Side-chain choices for a minibinder against a DUF86 protein

How can a small helical binder cover greasy side chains when charged ones lie right beside them? That is the problem posed by this site on a DUF86 domain-containing protein from Campylobacterota, where helices and loops mix hydrophobic residues with acidic and basic groups. All structures and binding effects here are computed estimates that await experimental testing.

Target sequence: MFKSNRDYKLYIEDIAFECKNIKKFIENITYGEFTENLEKVYAVAKAFENIGEAVKNIPKGLTENYPEIPWSEIAKMRDVLTHHYFGVDDKVLWDTLDEDFDEFEKAVNDMLSKLDNKS

Starting binder, 80 residues: MSEEEILEFKAKILMLLIGILKSLHSYFVNEYNRMIAAGSDDYERLAQLKEPIAFTKAFIEEFQELLAETQAALEEVLAK

The two are predicted to dock like this:
């Protein structure tokens, strides 16, 4: 069922929450400890899938106002990750979380800030 | 956000997505090749791997084209 305008803000909040969860999963551990803990590896990959699913629920009219985020491509990533998240390379997941992920999280948080300021 | 900042963020996010897609593509290809090398007769499984191999390859190519376009646009902005 289609969700209200209030619900799409909640999806953006879910993305930010998943970003924080990912960081918690790897908090105070090394790469070696990460790869030895299959539960954490799968939790991070699943969080990426959840992010892509949430993106699919954000209206195009809103996403067009945030051209810095490749929304369509993020949603397509979810389609590939469904049933296959265990195939993501541990090193790719780890390296992604150290450098490029912080910038993505900043973009998501900036978007939430703009939505709150319009209240 | 400035036009420069927009293009920089988009390029970095695309590189992240491409990295994940390349990891998945390698996983599917390696599984397919391993089964072939082992002489597998599970033809249904081998056929089922072809779709995700093709999808990841197509998405990698699509995202790399968008990344190149984004980087070219950024170069133009920086040249001004």
């Amino acid at each position: 069922m289609f969700k209200s305008n209030r619900d799409y803000k909640l999806y953006i909040e879910d993305i930010a929450f998943e970003c924080k969860n990912i960081k918690k999963f790897i908090e105070n551990i090394t790469y070696g400890e990460f790869t030895e803990n299959l539960e954490k590896v799968y939790a991070v990959a699943k969080a990426f899938e959840n992010i892509g699913e949430a993106v699919k629920n954000i209206p195009k009219g809103l996403t067009e106002n945030y051209p810095e985020i490749p929304w369509s491509e993020i949603a397509k990533m979810r389609d590939v990750l469904t049933h296959h998240y265990f195939g993501v390379d541990d090193k790719v997941l780890w390296d992604t979380l150290d450098e490029d992920f912080d910038e993505f999280e900043k973009a998501v948080n900036d978007m939430l800030s703009k939505l709150d300021n319009k209240s | 956000m400035s036009e420069e900042e927009i293009l920089e963020f988009k390029a970095k996010i695309l590189m992240l997505l491409i990295g994940i897609l390349k990891s998945l593509h390698s996983y599917f290809v390696n599984e397919y090749n391993r089964m072939i090398a082992a002489g597998s007769d599970d033809y249904e499984r081998l056929a089922q791997l072809k779709e995700p191999i093709a999808f990841t390859k197509a998405f990698i190519e699509e995202f790399q084209e968008l990344l190149a376009e984004t980087q070219a646009a950024l170069e133009e902005v920086l040249a001004k």

Each mutant makes one edit to the template, meaning the best design so far, and is compared with it.

1. Q: How does the L14W mutant compare with the template in affinity? A: It is predicted to fall short, so the template stands. On the binder's first helix, tryptophan meets target Pro70 and Glu73 just as leucine does. Some contacts form farther along, but binder Lys10 loses its backbone hydrogen bond to target Glu68, suggesting that the bulky ring shifts the helix.

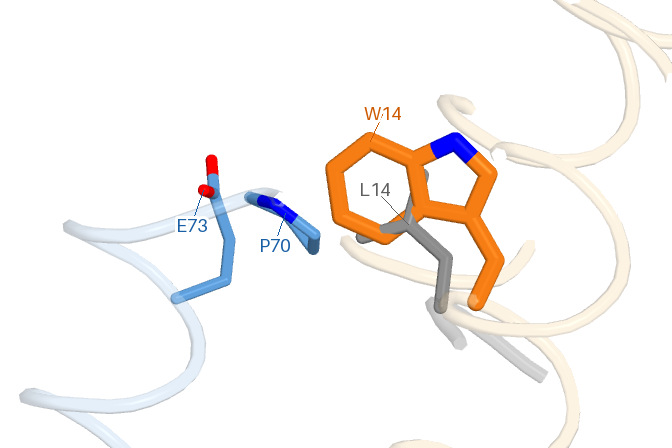
L14W with target Pro70 and Glu73, showing the old side chain in gray, the new one in orange and target residues in blue. Each close-up shows one of several predicted models, with close polar atoms joined by dashes; the text follows the consensus of the predictions, so the two can differ.

2. Q: What does G19V do to affinity? A: It lowers predicted affinity sharply and is dropped. Gly19, in the binder's first helix, only grazes target Val92, and the valine mutant cannot be placed reliably on the target. There may be too little room here for a branched side chain.

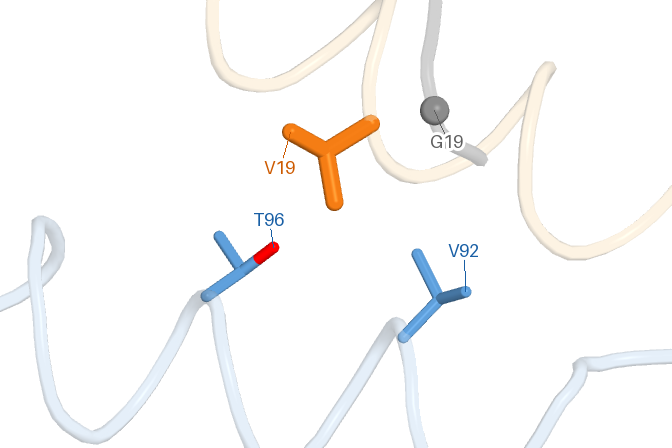
G19V with target Val92 and Thr96.

3. Q: Is binding up, down or flat after S23V? A: Far down, by prediction, so serine stays. Ser23 of the first binder helix nestles against target Val88, Asp89 and Val92 and hydrogen-bonds to the Asp89 backbone. Valine adds bulk and lacks a hydroxyl, which may be why no dependable complex emerges.

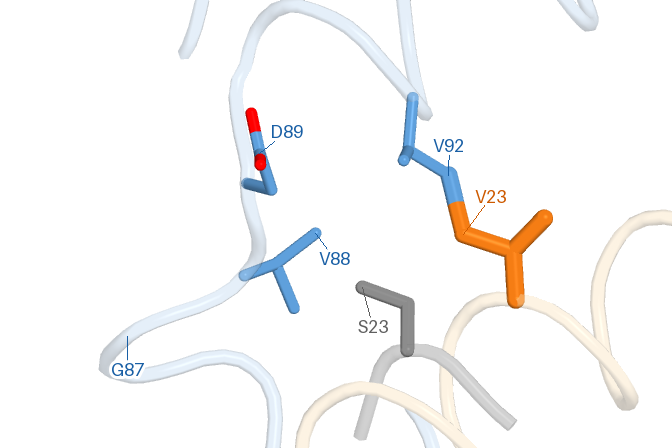
S23V with target Gly87, Val88, Asp89 and Val92.

4. Q: Is F59D an upgrade for binding? A: No, it is a large predicted downgrade and is set aside. Phe59, on the binder's second helix, rests against target Lys76 and Val80. With aspartate the binding arrangement is uncertain, plausibly because a carboxylate is costly to bury against valine, even with lysine nearby.

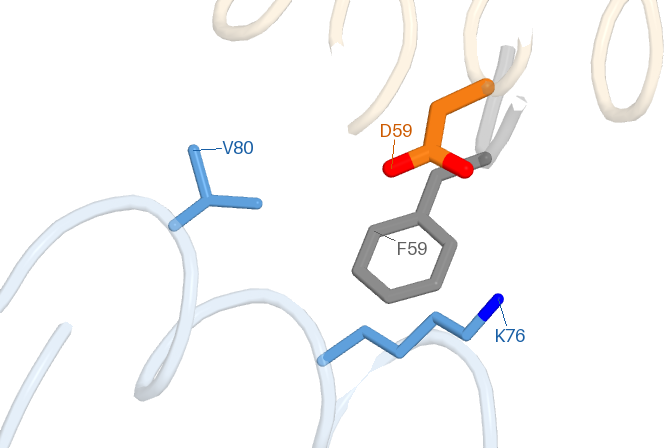
F59D with target Lys76 and Val80.

5. Q: Suppose L66K were present. Would the binder be poorer? A: No, it is predicted to be better, and it becomes the template. Leu66, in the second binder helix, lies against target Glu73, which lysine only brushes. Binder Glu62 no longer sits close to that like-charged residue, and binder Ser23 gains a backbone hydrogen bond with target Asp89. A better charge balance may be responsible, although the lysine forms no modelled salt bridge with the target.

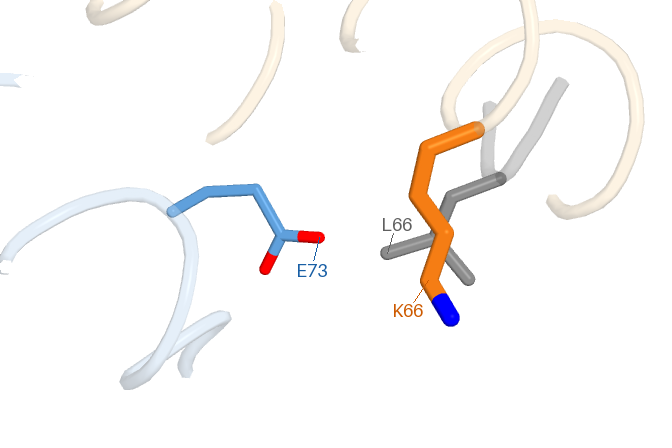
L66K with target Glu73.

6. Q: Does the F59V mutant bind more tightly or more loosely than the template? A: More tightly, as modelled, and the edit is carried forward. Valine touches target Lys76 and Val80 as phenylalanine does, while binder Pro52 parts from target His84. The contacts do not explain the gain, but taken with F59D it suggests that a compact nonpolar group suits this spot.

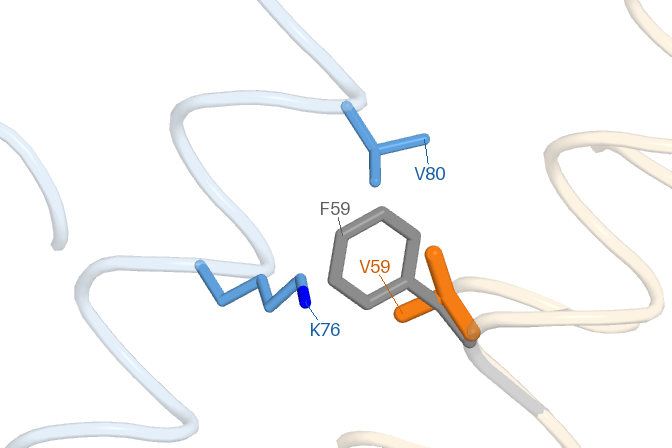
F59V with target Lys76 and Val80.

7. Q: How does F63D measure up to the template? A: Its predicted affinity falls far short, so phenylalanine remains. Phe63, on the second binder helix, covers target Glu73 and Lys76, whereas the mutant yields no trustworthy placement. Aspartate probably both removes nonpolar cover and repels that glutamate.

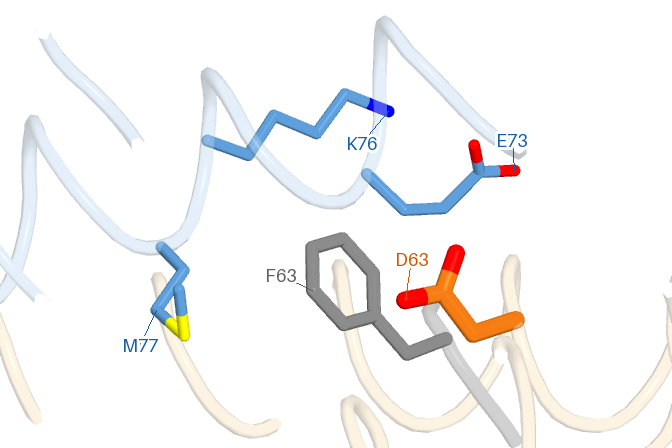
F63D with target Glu73, Lys76 and Met77.

8. Q: What effect does I20L have on affinity? A: It greatly lowers computed affinity and is not kept. Ile20, in the first binder helix, sits against target Phe48 and Met77. Leucine retains these and reaches target Val92 and Leu93, but binder Ile13 loses target Ile69 and Phe104. Moving the side chain's branch point may unsettle packing along the helix.

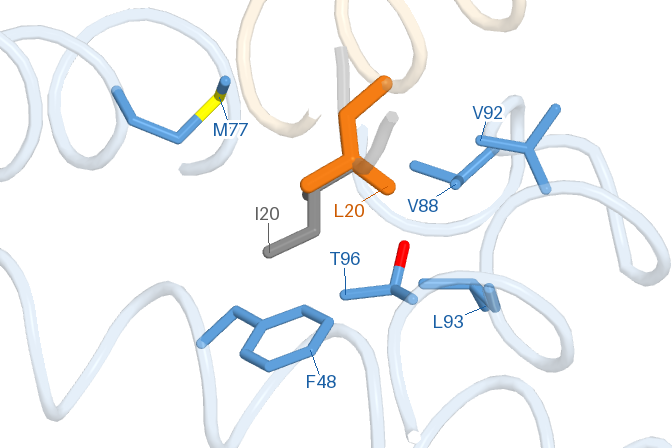
I20L with target Phe48, Met77, Val88, Val92, Leu93 and Thr96.

9. Q: Up, down or flat: where does M1W take binding? A: Down, in the prediction, so methionine stays. Met1, in the binder's opening loop, touches target Glu68, while tryptophan meets target Met111 instead. The new hydrophobic pairing apparently does not make up for the change.

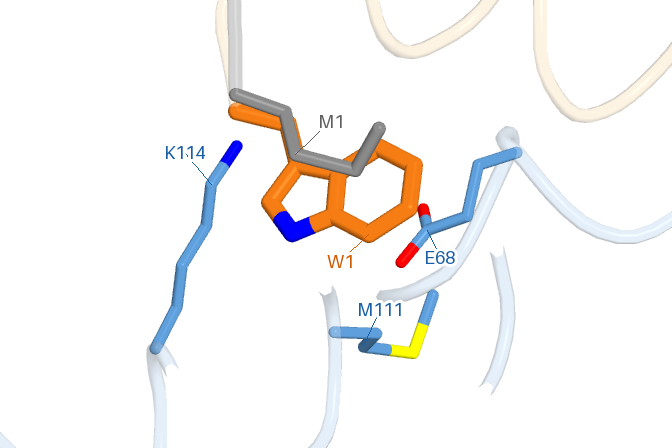
M1W with target Glu68, Met111 and Lys114, the old binder overlaid on the new pose.

10. Q: Would L24D be an upgrade on the template? A: No, it is a steep downgrade in expected binding and is discarded. Leu24 of the first binder helix contacts target Leu81 and Val88, and the mutant has no convincing bound arrangement. Those greasy neighbors probably cannot compensate aspartate for the water it would shed.

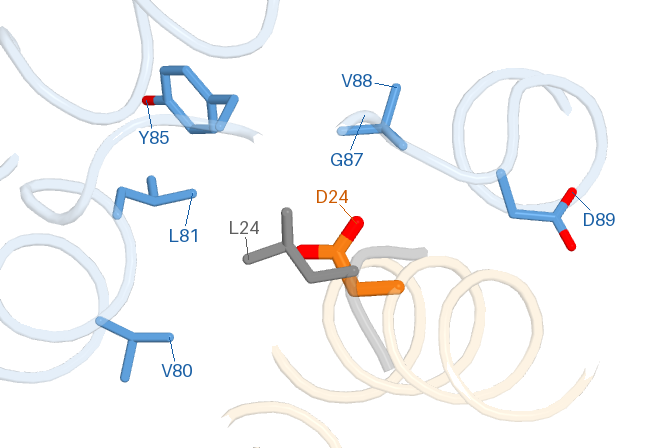
L24D overlaid on the earlier design's pose, with target Val80, Leu81, Tyr85, Gly87, Val88 and Asp89.

11. Q: With I20Y in place, would this be a poorer binder? A: Yes, much poorer by prediction, so isoleucine stays. Tyrosine keeps target Met77 and adds Leu81, Val88, Val92 and Leu93, but gives up target Phe48. Binder Ser23 also loses its backbone bond to target Asp89. As with leucine here, fit seems to matter more than reach.

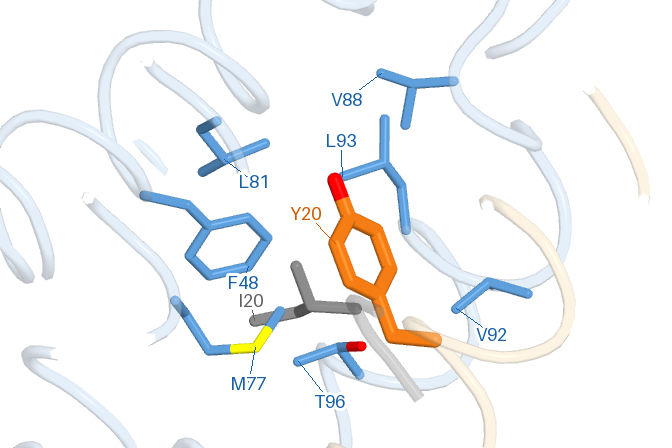
I20Y with target Phe48, Met77, Leu81, Val88, Val92, Leu93 and Thr96.

12. Q: Does F9T make the binder hold more tightly or more loosely? A: More tightly, as computed, and this mutant becomes the template. Early in the first binder helix, threonine preserves phenylalanine's contact with target Glu68 and adds a hydrogen bond to target Glu103. A small hydroxyl-bearing residue plausibly suits these acidic surroundings better than an aromatic ring.

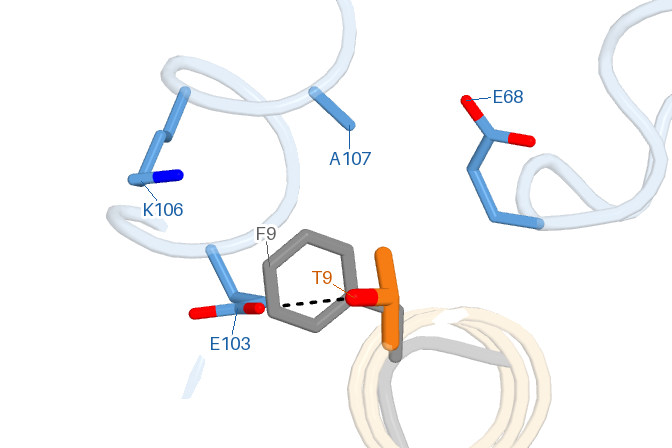
F9T with target Glu68, Glu103, Lys106 and Ala107.

13. Q: How does F55E compare with the template? A: It matches it closely in predicted affinity and is not adopted. Phe55, on the second binder helix, leans on target Val80 and His83. Glutamate instead touches and hydrogen-bonds to target His84, perhaps an even exchange of nonpolar for polar contact.

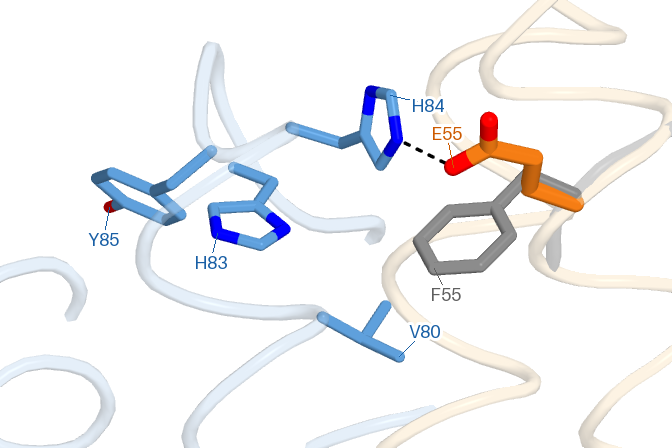
F55E with target Val80, His83, His84 and Tyr85.

14. Q: What does Y27S do to affinity? A: It leaves predicted affinity about the same, and the template stands. Tyr27 of the first binder helix lies along the target loop from Phe86 to Asp89, where serine reaches only Val88. The contacts do not explain why losing the ring costs so little.

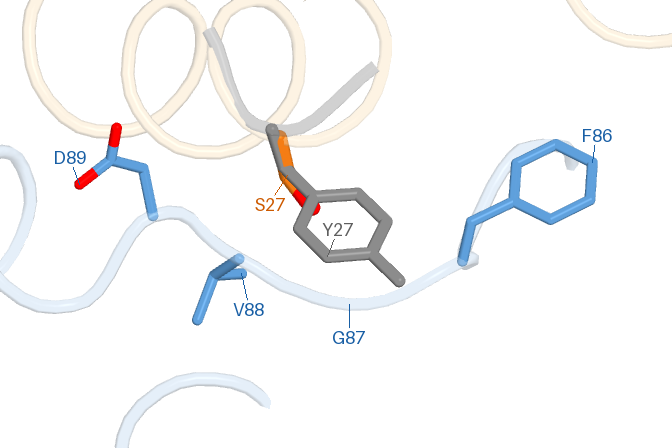
Y27S with target Phe86, Gly87, Val88 and Asp89.

15. Q: After I13T, is binding up, down or flat? A: About flat, as modelled, so isoleucine is retained. On the first binder helix, threonine keeps target Pro70 and Phe104 but loses Ile69. Binder Thr9 gives up its hydrogen bond to target Glu103, while binder Lys12 gains a salt bridge to target Asp100, which may offset the losses.

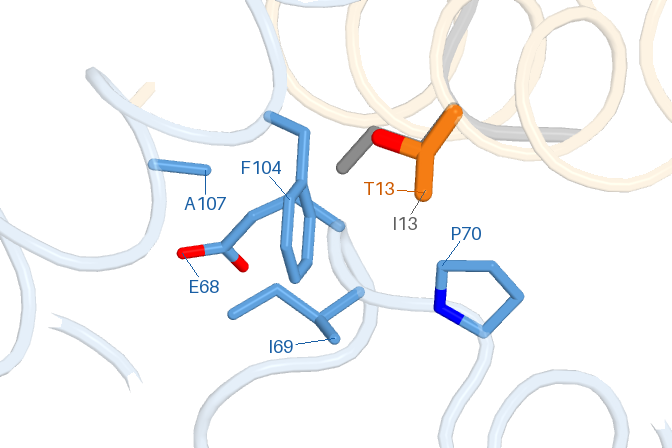
I13T with target Glu68, Ile69, Pro70, Phe104 and Ala107.

16. Q: Is F63L an upgrade? A: No, it is a sideways move in predicted binding and is not carried forward. Leucine keeps target Glu73 but loses Lys76, and binder Leu21 picks up target Met77. Set beside F63D, this suggests that nonpolar character matters more here than the ring itself.

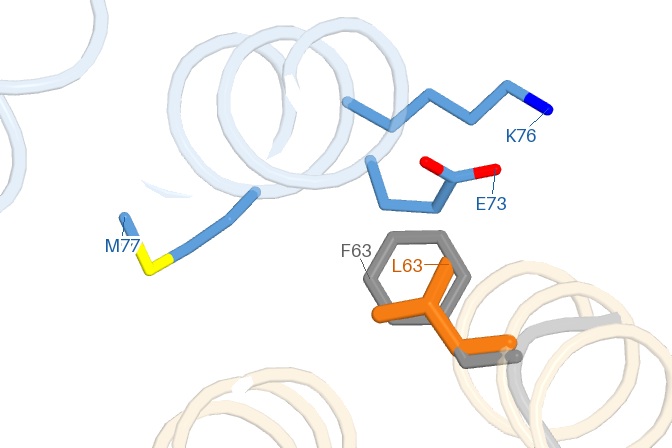
F63L with target Glu73, Lys76 and Met77.

17. Q: Suppose the binder carried G19Q. Would it bind more poorly? A: Yes, it is predicted to, so glycine stays. Glycine skims target Val92 and Thr96, and glutamine only Val92. Contacts shift elsewhere, with binder Thr9 losing its hydrogen bond to target Glu103. Crowding may again be the cause, with flexible glutamine easier to accommodate than valine.

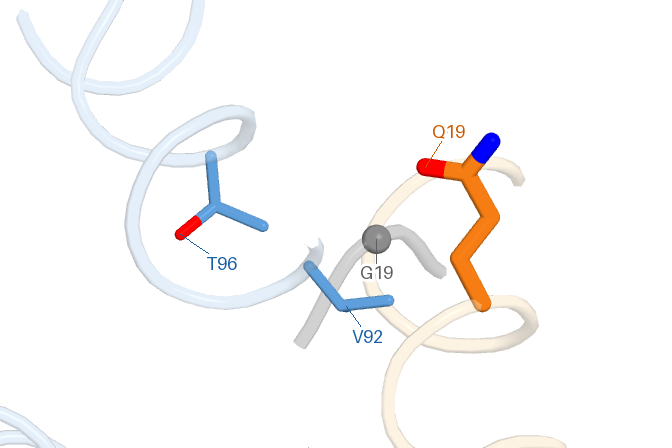
G19Q with target Val92 and Thr96.

The best design is L66K/F59V/F9T, predicted to bind far better than the start: MSEEEILETKAKILMLLIGILKSLHSYFVNEYNRMIAAGSDDYERLAQLKEPIAFTKAVIEEFQEKLAETQAALEEVLAK

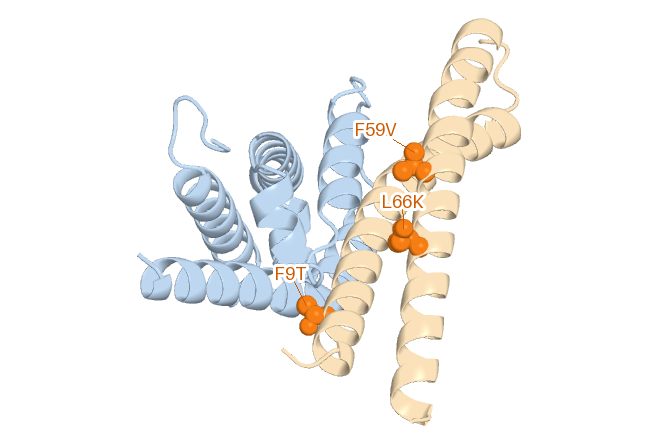
The final complex, with the target in pale blue, the binder in pale orange and the L66K/F59V/F9T side chains as orange spheres.

What does this target want from a binder? The predictions favor a first helix with closely fitted aliphatic side chains: Ile20 against target Phe48 and Met77, Leu24 against target Leu81 and Val88, and Leu14 against target Pro70 and Glu73. Binder Leu16 and Leu17 extend this face, though neither is varied. Small residues are preferred beside target Val92, namely binder Gly19 and Ser23.

On the binder's second helix, the predictions favor compact valine at 59 and phenylalanine or leucine at 63. Near the target's acidic residues, they favor threonine at binder position 9 and lysine at 66. Binder positions 13, 27 and 55 each tolerate the polar replacement tried. The binder changes to avoid are aspartate at 24, 59 or 63, added bulk at 19, valine at 23, leucine or tyrosine at 20, and tryptophan at 1 or 14.